# Tumor protein p53 inducible protein 3 and a 78-residue minibinder

Target, Tumor protein p53 inducible protein 3: ADRLLRIAVRTNALLFLQRQGQYDPPPGASSILGLEASGHIAELGPACQGHWKIGDPAMVLLPGGGQAQYVTAPEEFLMPIPAGLTLFQAAAIPEAWLTAFQLLHLLGNVQAGDSVLIHAGSSGVGTAAIQLARMAGAIPLVTAGSQHKLQMAEKLGAAAGFNYKEEDFSEATLKFTKGAGVNLILDCIGGSFWEKNVNCLALDGHWILYGLMGGTDVSGPLFSKLIFKRGSLITTMLRSRDKKYKQRLVEAFTKQILPHFSTESPQRLLPVLDRVYPVTAIQEAHAYMESNKNVGKIVLELPQ
Starting binder: GLSDPDPGQVVLVADKEWAIEYMAKIDDDEELAEFFVSFMRGYGVSKEEARRIFADPEFRAELERAIAEVRARRAAAR

The predicted pose of the binder on its target:
């Protein structure tokens, strides 16, 4: 067995790779990497009031930025790392899982028995959303661009998956739901999926738009189709939310969700981690992310 | 060093040299054990296993040597 001193001396601070050109950083945030991090607490500011101790492992959602071997963060954004998870696994939690939690619970008000359509089911957010929806007693359906990605989503608990490149996911969704449609859509695609989304939305359904990977524009009778469904189109961008909102989100997630990462249940939550790159290979990591072949999160390891 | 954080903020690190540097500041063996156990949780090591490792004489000798090297560097730098 490896000596633990050697393991303890090989610390890994992990910064989340931000997709180039996806969106601008919020005001006051750095224009470089870091929507999230994990690490050990090295210092506490004089006004810190929590129970944190120097040396404690923690993970955190960042407003952006962070450099080298150190990041600073508000104490109220810290989350404990669930028992049994490493810093690497924890670095994959804050952005993806806080987003998925916000979409399903705060915005979508997911209920047991709901059908939930999750686009990009093998993404960081998608893999978290499948697990959270299943834990809520909902029925996750996914779209993805390859059979491999759909099979991974099924292993995570998706009840069905549709390859949007090879079939009309709205027709497949309606068939699966026996005509009722889905109560909730988690949509990172936008423009190119608008008509199919509204066609498979159930009466009184919620369509939550949180990304625009498929374009920004809509042409056609969106409003009449939405009125007919009594549907809600709800937009969100977590990154641009203020500190108070993020604090409440982190508190709710820590209380309601985080304990389920360390349960002995077959429904235990698990972050899906694709690859770890050294930060010196950031161009290669970015190229891999842009290829859209990843399943789950890509994590950067700071140099030793 | 680390920069002083703003009030209400914390500094997170993932530097292996930092861990040894911090342990070199701890004189009390119980405090050292508590720090070690908490630090090892970031590598997925249970409290029980971390305590077992901390009690291992071979590991303790290596740790004490690393700590002594840091203390010697600090004394020479003063």
């Amino acid at each position: 067995a490896d000596r633990l001193l050697r393991i303890a001396v090989r610390t890994n601070a992990l910064l989340f790779l931000q997709r180039q050109g996806q969106y601008d950083p919020p005001p006051g945030a750095s224009s470089i990497l870091g929507l999230e991090a994990s690490g050990h607490i090295a210092e506490l500011g004089p006004a810190c009031q929590g129970h944190w101790k120097i040396g404690d492992p923690a993970m955190v959602l960042l407003p952006g930025g962070g450099q080298a071997q150190y990041v600073t963060a508000p104490e109220e954004f810290l989350m404990p790392i669930p028992a049994g998870l490493t810093l690497f696994q924890a670095a994959a939690i804050p952005e993806a899982w806080l987003t998925a939690f916000q979409l399903l619970h705060l915005l979508g008000n997911v209920q047991a028995g709901d059908s939930v359509l999750i686009h990009a089911g093998s993404s960081g957010v998608g893999t978290a959303a499948i697990q959270l929806a299943r834990m809520a007693g909902a029925i996750p359906l996914v779209t993805a661009g390859s059979q491999h990605k759909l099979q991974m989503a099924e292993k995570l608990g998706a009840a069905a998956g549709f390859n949007y490149k090879e079939e009309d996911f709205s027709e497949a969704t309606l068939k699966f739901t026996k005509g009722a449609g889905v109560n909730l859509i988690l949509d990172c695609i936008g423009g190119s999926f608008w008509e199919k989304n509204v066609n498979c939305l159930a009466l009184d359904g919620h369509w939550i738009l949180y990304g625009l990977m498929g374009g920004t524009d809509v042409s056609g009778p969106l409003f009449s189709k939405l009125i007919f469904k009594r549907g809600s189109l709800i937009t969100t961008m977590l990154r641009s939310r203020d500190k108070k909102y993020k604090q409440r989100l982190v508190e709710a997630f820590t209380k309601q969700i985080l304990p389920h990462f360390s349960t002995e249940s077959p429904q235990r939550l698990l972050p899906v981690l694709d690859r770890v790159y050294p930060v010196t290979a950031i161009q290669e990591a970015h190229a891999y992310m842009e290829s859209n072949k990843n399943v789950g999160k890509i994590v950067l390891e700071l140099p030793q | 060093g680390l920069s002083d954080p703003d009030p209400g903020q914390v500094v997170l690190v993932a530097d292996k040299e930092w861990a040894i540097e911090y342990m070199a500041k701890i004189d009390d063996d119980e405090e050292l054990a508590e720090f070690f156990v908490s630090f090892m949780r970031g590598y997925g090591v249970s409290k029980e296993e971390a305590r077992r490792i901390f009690a291992d004489p071979e590991f303790r000798a290596e740790l004490e040597r690393a700590i002594a090297e840091v203390r010697a560097r600090r004394a020479a730098a003063r």

Nothing here was tested at the bench: the structures are computed, and so is every judgment about binding.

## Helix 2, facing His40

Is F39I likely to make the binder stickier toward the target? The binder's Phe39 sits on helix 2, where its backbone hydrogen-bonds to the target's His40 and its ring packs against the same residue.

Yes, likely much stickier, by the model's estimate, and Ile39 is carried forward. It keeps both contacts with His40. Nearby, the binder's Ser38 now packs on the target's Gly55 but loses a hydrogen bond to Asp56. These contacts don't account for so large a predicted gain; they suggest only that this spot doesn't need an aromatic ring.

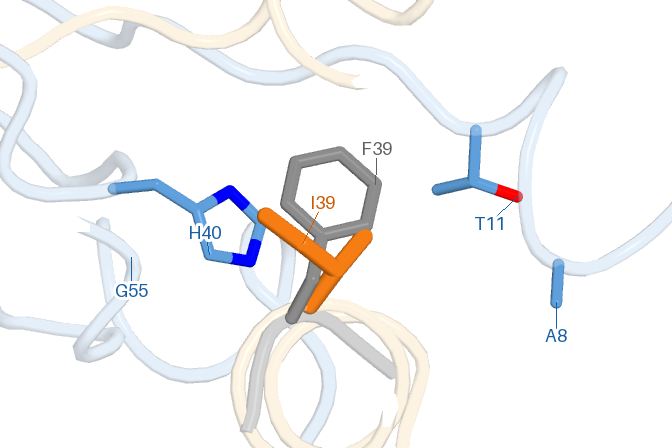
Close-up of F39I, with the old side chain in gray, the new one in orange and the target's Ala8, Thr11, His40 and Gly55 in blue. Each close-up shows one of several predicted models, with close polar atoms joined by dashes; the discussion ignores those that don't recur across predictions.

## The N-terminal loop and strand 1

Now three replacements at once: P5V, V13T and K16P. Pro5 packs on the target's Glu43 and Gly45. Val13, on strand 1, pairs backbone to backbone with His40 and packs on Ala42. Lys16 rests on Val9 and Gln304. Does this variant hold on to the target more tightly?

Seemingly yes, the model predicts, and all three go forward. Val5 keeps the old contacts of Pro5, while Pro16 has no steady contact. Thr13 keeps its backbone pairing, and its side chain now hydrogen-bonds to the backbone of the target's Gln69. The binder's Asp15 also gains a hydrogen bond to Tyr70. A likely reason is that threonine offers a polar group that valine lacks, though the trio can't be untangled here.

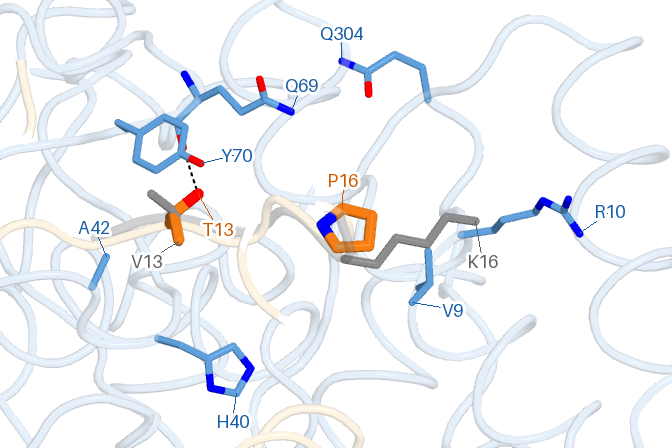
Close-up of V13T and K16P, with the target's Val9, Arg10, His40, Ala42, Gln69, Tyr70 and Gln304.

Leu2 lies near the start of the binder, packed on the target's Tyr70. Is this binder a worse binder after L2S than the best design so far?

No, it is predicted to bind about the same, so Leu2 stays for now. Ser2 makes no steady contact with the target. The greasy touch on Tyr70 probably contributes little.

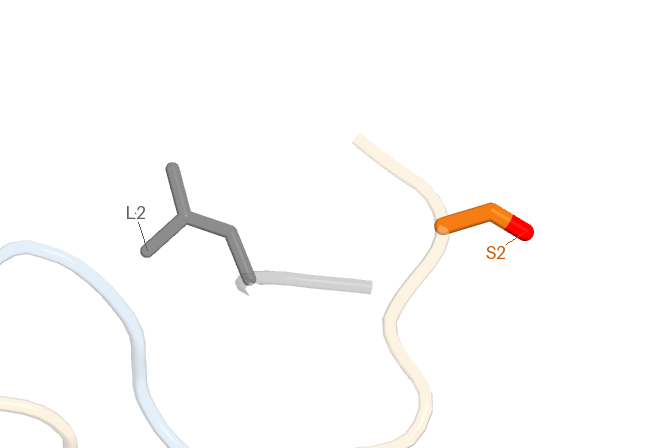
Close-up of L2S, with the old binder laid onto the new pose and no target residue close enough to be drawn.

Move inward along the strand to Leu12, which packs on the target's Ile41, Val60 and Leu78 and pairs through its backbone with Val71. Would L12S tighten or loosen the grip on the target?

Loosen it, and severely, according to the prediction; Leu12 stays. The model can no longer place the variant with confidence, so there are no new contacts to read. The likely reason is that a small, polar serine can't fill a greasy pocket as leucine does.

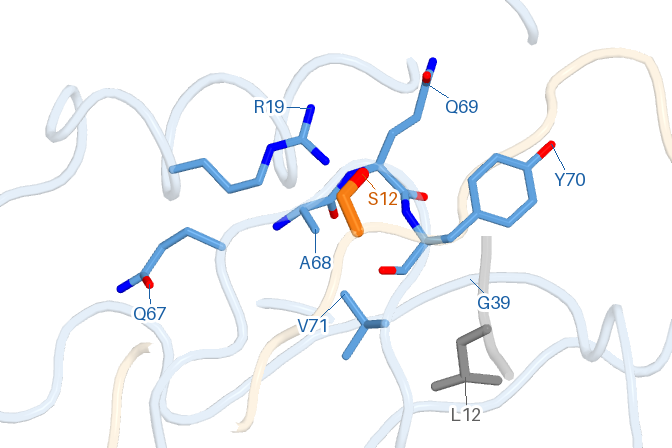
Close-up of L12S, with the variant laid onto the earlier design's pose beside the target's Arg19, Gly39, Gln67, Ala68, Gln69, Tyr70 and Val71.

## The loop before helix 4

The binder's own Asp56 only grazes the target's Ala1. Suppose someone swapped in D56Y. Would that be an upgrade for binding?

No, more of a wash, as the model sees it, and Asp56 stays. Tyr56 finds no steady contact either. A large aromatic side chain probably helps only where the target gives it something to rest on.

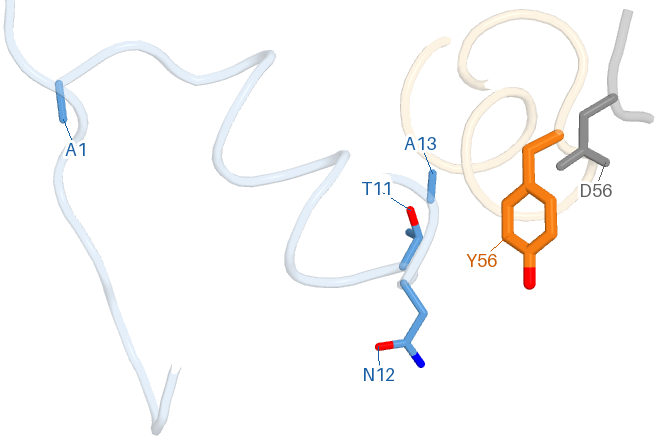
Close-up of D56Y, with the target's Ala1, Thr11, Asn12 and Ala13.

## Back to the N-terminal loop, and the turns

Consider V5F, P7V and D56M together. Val5 packs on the target's Glu43 and Gly45. Pro7 packs on Pro46 and pairs through its backbone with Ala47 and Cys48. Asp56 still does little. With respect to the target, does this variant bind more tightly than the best design so far?

No; binding is predicted to be weaker, and none of the three is kept. Phe5 trades Glu43 for Thr72. Val7 adds packing on Ala47 but loses the pairing with Cys48, and Met56 touches nothing steadily. Leu2 also comes away from Tyr70. The lost backbone bond may be part of the cost, but the replacements came together and the blame can't be assigned.

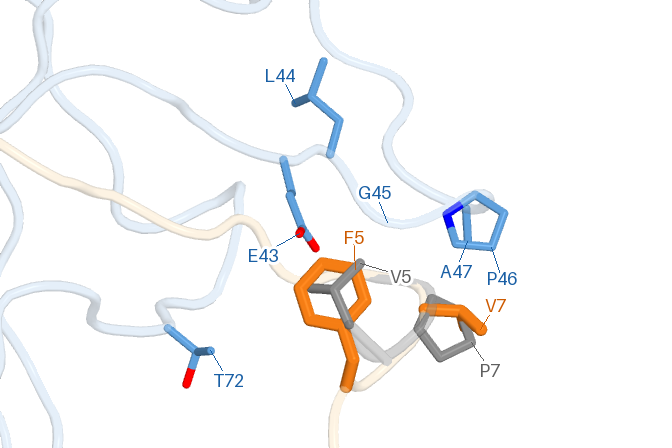
Close-up of P7V and V5F, with the target's Glu43, Leu44, Gly45, Pro46, Ala47 and Thr72.

What about G8L, D15Y and G44Y? Gly8 pairs backbone to backbone with the target's Glu75. Asp15 packs on Gln69 and Tyr70 and hydrogen-bonds to Tyr70. Gly44 skims past Gly84, Leu85 and Thr86. Is this set likely to make the binder stickier?

No, likely far less sticky, in the model's view, so all three original residues remain. No reliable pose comes back, and the new contacts are unknown. Two of the replacements put bulky side chains where glycine had none, so crowding is a reasonable suspicion, but nothing here separates the three.

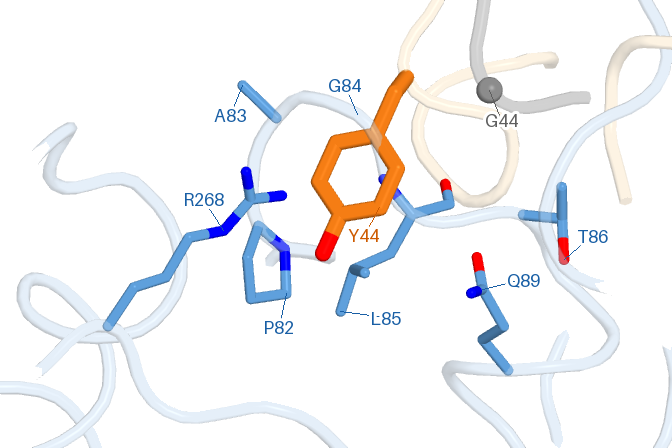
Close-up of G44Y, with the variant laid onto the earlier design's pose beside the target's Pro82, Ala83, Gly84, Leu85, Thr86, Gln89 and Arg268.

Asp6 passes close to the target's Gly45 and Pro46 without settling on them. Does the D6N variant hold on more tightly?

Seemingly not; its predicted grip stays similar, and Asp6 stays. Asn6 skims the same two residues. The pose shifts a little, and Asp15 loses its hydrogen bond to Tyr70. Asp6 has no charged partner here, which may be why removing its charge matters so little.

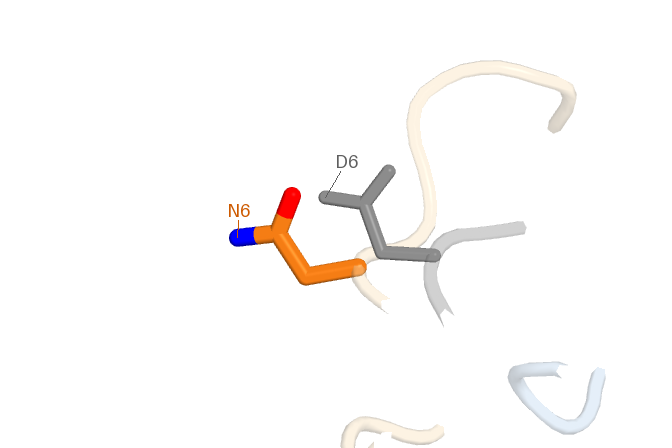
Close-up of D6N, with no target residue close enough to be drawn.

## The turn into helix 1

Here L2S returns, joined by A14H and W18F. Leu2 packs on the target's Tyr70, and Ala14 just brushes Gln69 and Leu87. Trp18, on helix 1, packs on Ile41, Ala42, Ile54 and Tyr70. Is the binder worse after these three than the best design so far?

No, it is predicted to bind better, and all three are carried forward. The side chain of His14 hydrogen-bonds to the backbone of Leu35 and Ser38 and packs on Leu35, Ser38, Gly39 and Leu87. Phe18 keeps Ala42 and Ile54, while Ser2 only grazes Glu43. Nearby, Pro16 and Glu17 pick up contacts with Arg3. Since L2S alone changed little, the gain probably involves His14, Phe18 or both; histidine brings polar groups that alanine lacks.

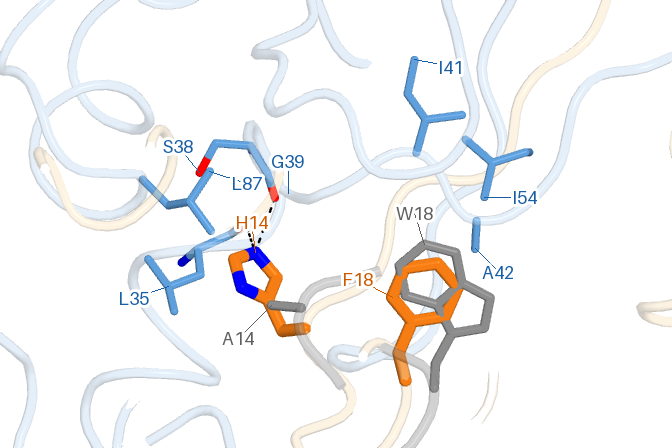
Close-up of A14H and W18F, with the old binder laid onto the new pose beside the target's Leu35, Ser38, Gly39, Ile41, Ala42, Ile54 and Leu87.

Next come S2A, P7R and F35H. Ser2 grazes Glu43; Pro7 has its packing on Pro46 and its two backbone bonds; Phe35, on helix 2, packs on the target's Ile54 and Gly55. Would this trio tighten or loosen the grip?

Loosen it, by a wide margin, the model predicts, and the trio is dropped. Arg7 keeps both backbone bonds but packs on Ala47 instead of Pro46. His35 keeps Ile54 and loses Gly55. His14 loses its bond to Leu35, and the contacts of Pro16 and Glu17 with Arg3 vanish. Histidine is more polar than phenylalanine and may suit greasy Ile54 less well, though the three can't be told apart.

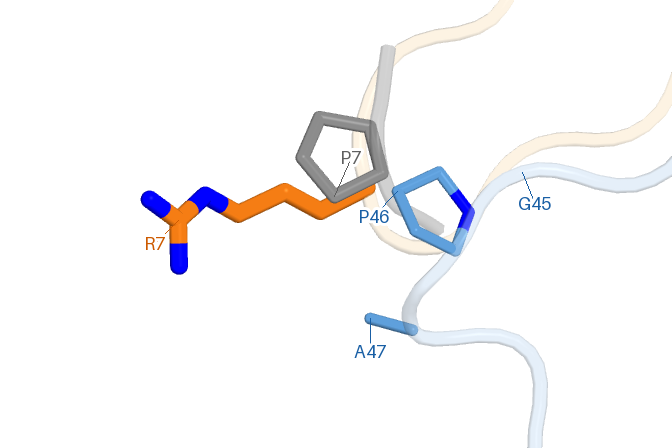
Close-up of P7R, with the target's Gly45, Pro46 and Ala47.

Thr13 now pairs with His40, packs on His40, Ala42 and Tyr70, and hydrogen-bonds to the backbone of Gln69. Suppose someone swapped in T13V, restoring the starting residue. Would that be an upgrade?

No, a large downgrade, by prediction, so Thr13 stays. Val13 keeps the backbone pairing but loses the bond to Gln69. Pro7 also loses both of its backbone bonds, and His14 its bond to Leu35. This replacement stands alone, so it supports the idea that the polar group of threonine matters here.

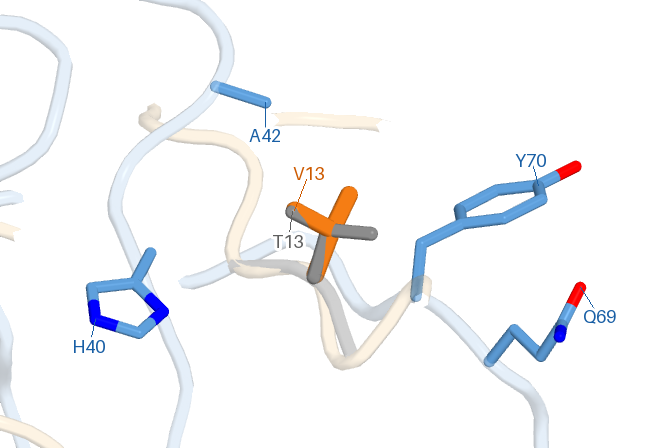
Close-up of T13V, with the target's His40, Ala42, Gln69 and Tyr70.

Phe18 packs on the target's Ala42 and Ile54. With respect to the target, does the F18S variant bind more tightly than the best design so far?

No; binding is predicted to be far weaker, and Phe18 stays. The pose can't be trusted, so no contacts are read from it. Serine is probably too small and too polar for this greasy patch.

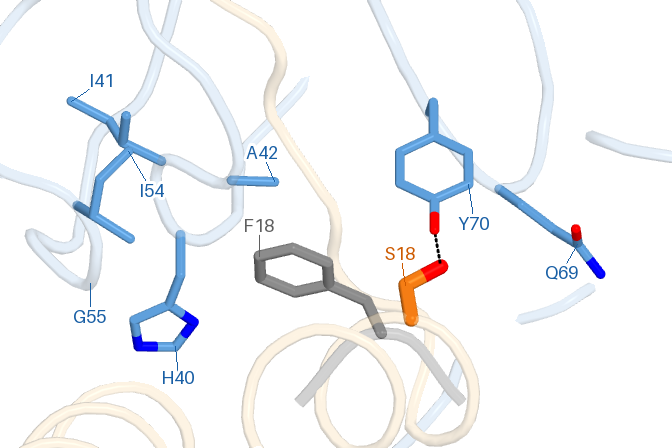
Close-up of F18S, with the target's His40, Ile41, Ala42, Ile54, Gly55, Gln69 and Tyr70.

Position 7 again, this time alone: is P7M, replacing the proline that packs on Pro46 and pairs with Ala47 and Cys48, likely to make the binder stickier?

No, likely less sticky, the model suggests, and Pro7 stays. Met7 packs on both Pro46 and Ala47 but loses the pairing with Cys48. Val5, Leu12 and His14 each lose a contact too. Perhaps a flexible side chain serves this loop less well than proline's rigid ring.

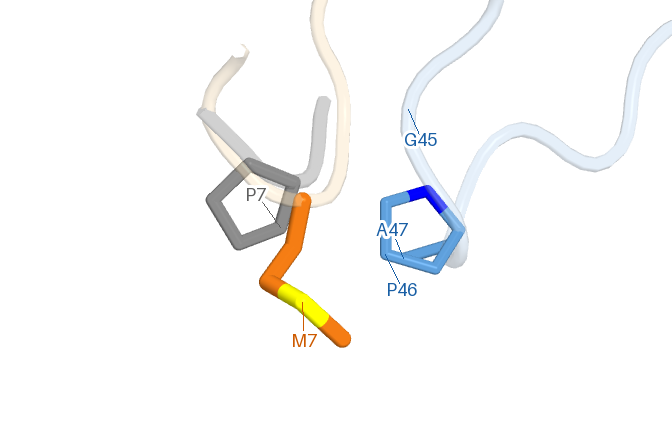
Close-up of P7M, with the target's Gly45, Pro46 and Ala47.

Last, P16F, I20F and L63A. Pro16 pairs through its backbone with the target's Arg3, Ile20 packs on Arg3 and Leu4, and Leu63 skims Leu4 and Ile7. Does this variant hold on more tightly?

Seemingly not; its predicted grip loosens badly, and the three are rejected. None of the new residues makes steady contact, and the pose shifts. Pro7 loses both backbone bonds, and His14 its bond to Leu35. The two larger rings may not fit where Pro16 and Ile20 did, but the trio hides which change hurts most.

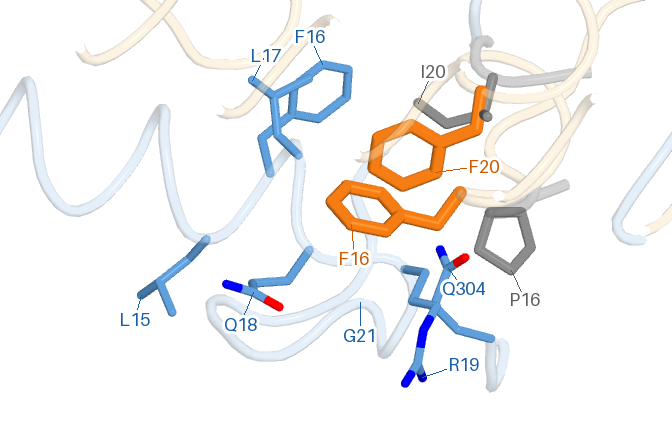
Close-up of P16F and I20F, with the target's Leu15, Phe16, Leu17, Gln18, Arg19, Gly21 and Gln304.

## The whole interface

The best design overall is the one that took on Ser2, Val5, Thr13, His14, Pro16, Phe18 and Ile39, and it is predicted to bind far better than the starting binder.

Final binder: GSSDVDPGQVVLTHDPEFAIEYMAKIDDDEELAEFFVSIMRGYGVSKEEARRIFADPEFRAELERAIAEVRARRAAAR

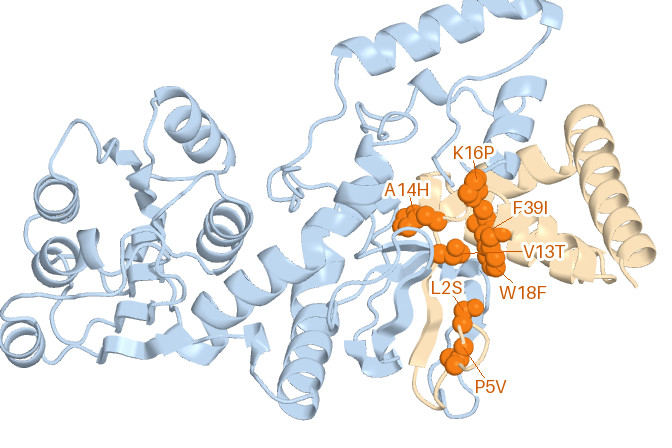
The whole final complex, with the target in pale blue, the binder in pale orange and the side chains that differ from the start as orange spheres.

So what does this target want from a binder? The predictions favor a strand laid along the target's own strands, with a greasy side chain at position 12 for Ile41, Val60 and Leu78, and a small polar one, threonine, at position 13 to reach the backbone of Gln69. They favor an aromatic side chain at position 18, against Ala42 and Ile54; phenylalanine serves, and serine looks ruinous at both 12 and 18.

Proline is the best choice seen at position 7, where valine, arginine and methionine all came with weaker predictions, though only methionine was tried alone. Histidine at 14 looks useful for the backbone of Leu35 and Ser38, and isoleucine at 39 suits the neighborhood of His40.

Other preferences are less certain. Keeping Gly8, Asp15 and Gly44, Phe35, and the Pro16 and Ile20 pair looks prudent, but each was changed only in company. The final model also sets acidic Glu17, Glu62 and Glu69 against the target's Arg3 and Arg10, and Arg41 against its Asp56. Those opposite charges make chemical sense, though no variant tests them.

Positions 2, 6 and 56 barely engage the target, and single replacements there change little. What to avoid, then, is polarity in the greasy pockets, loss of the polar group at 13, and bulk added where the target offers it no place to rest.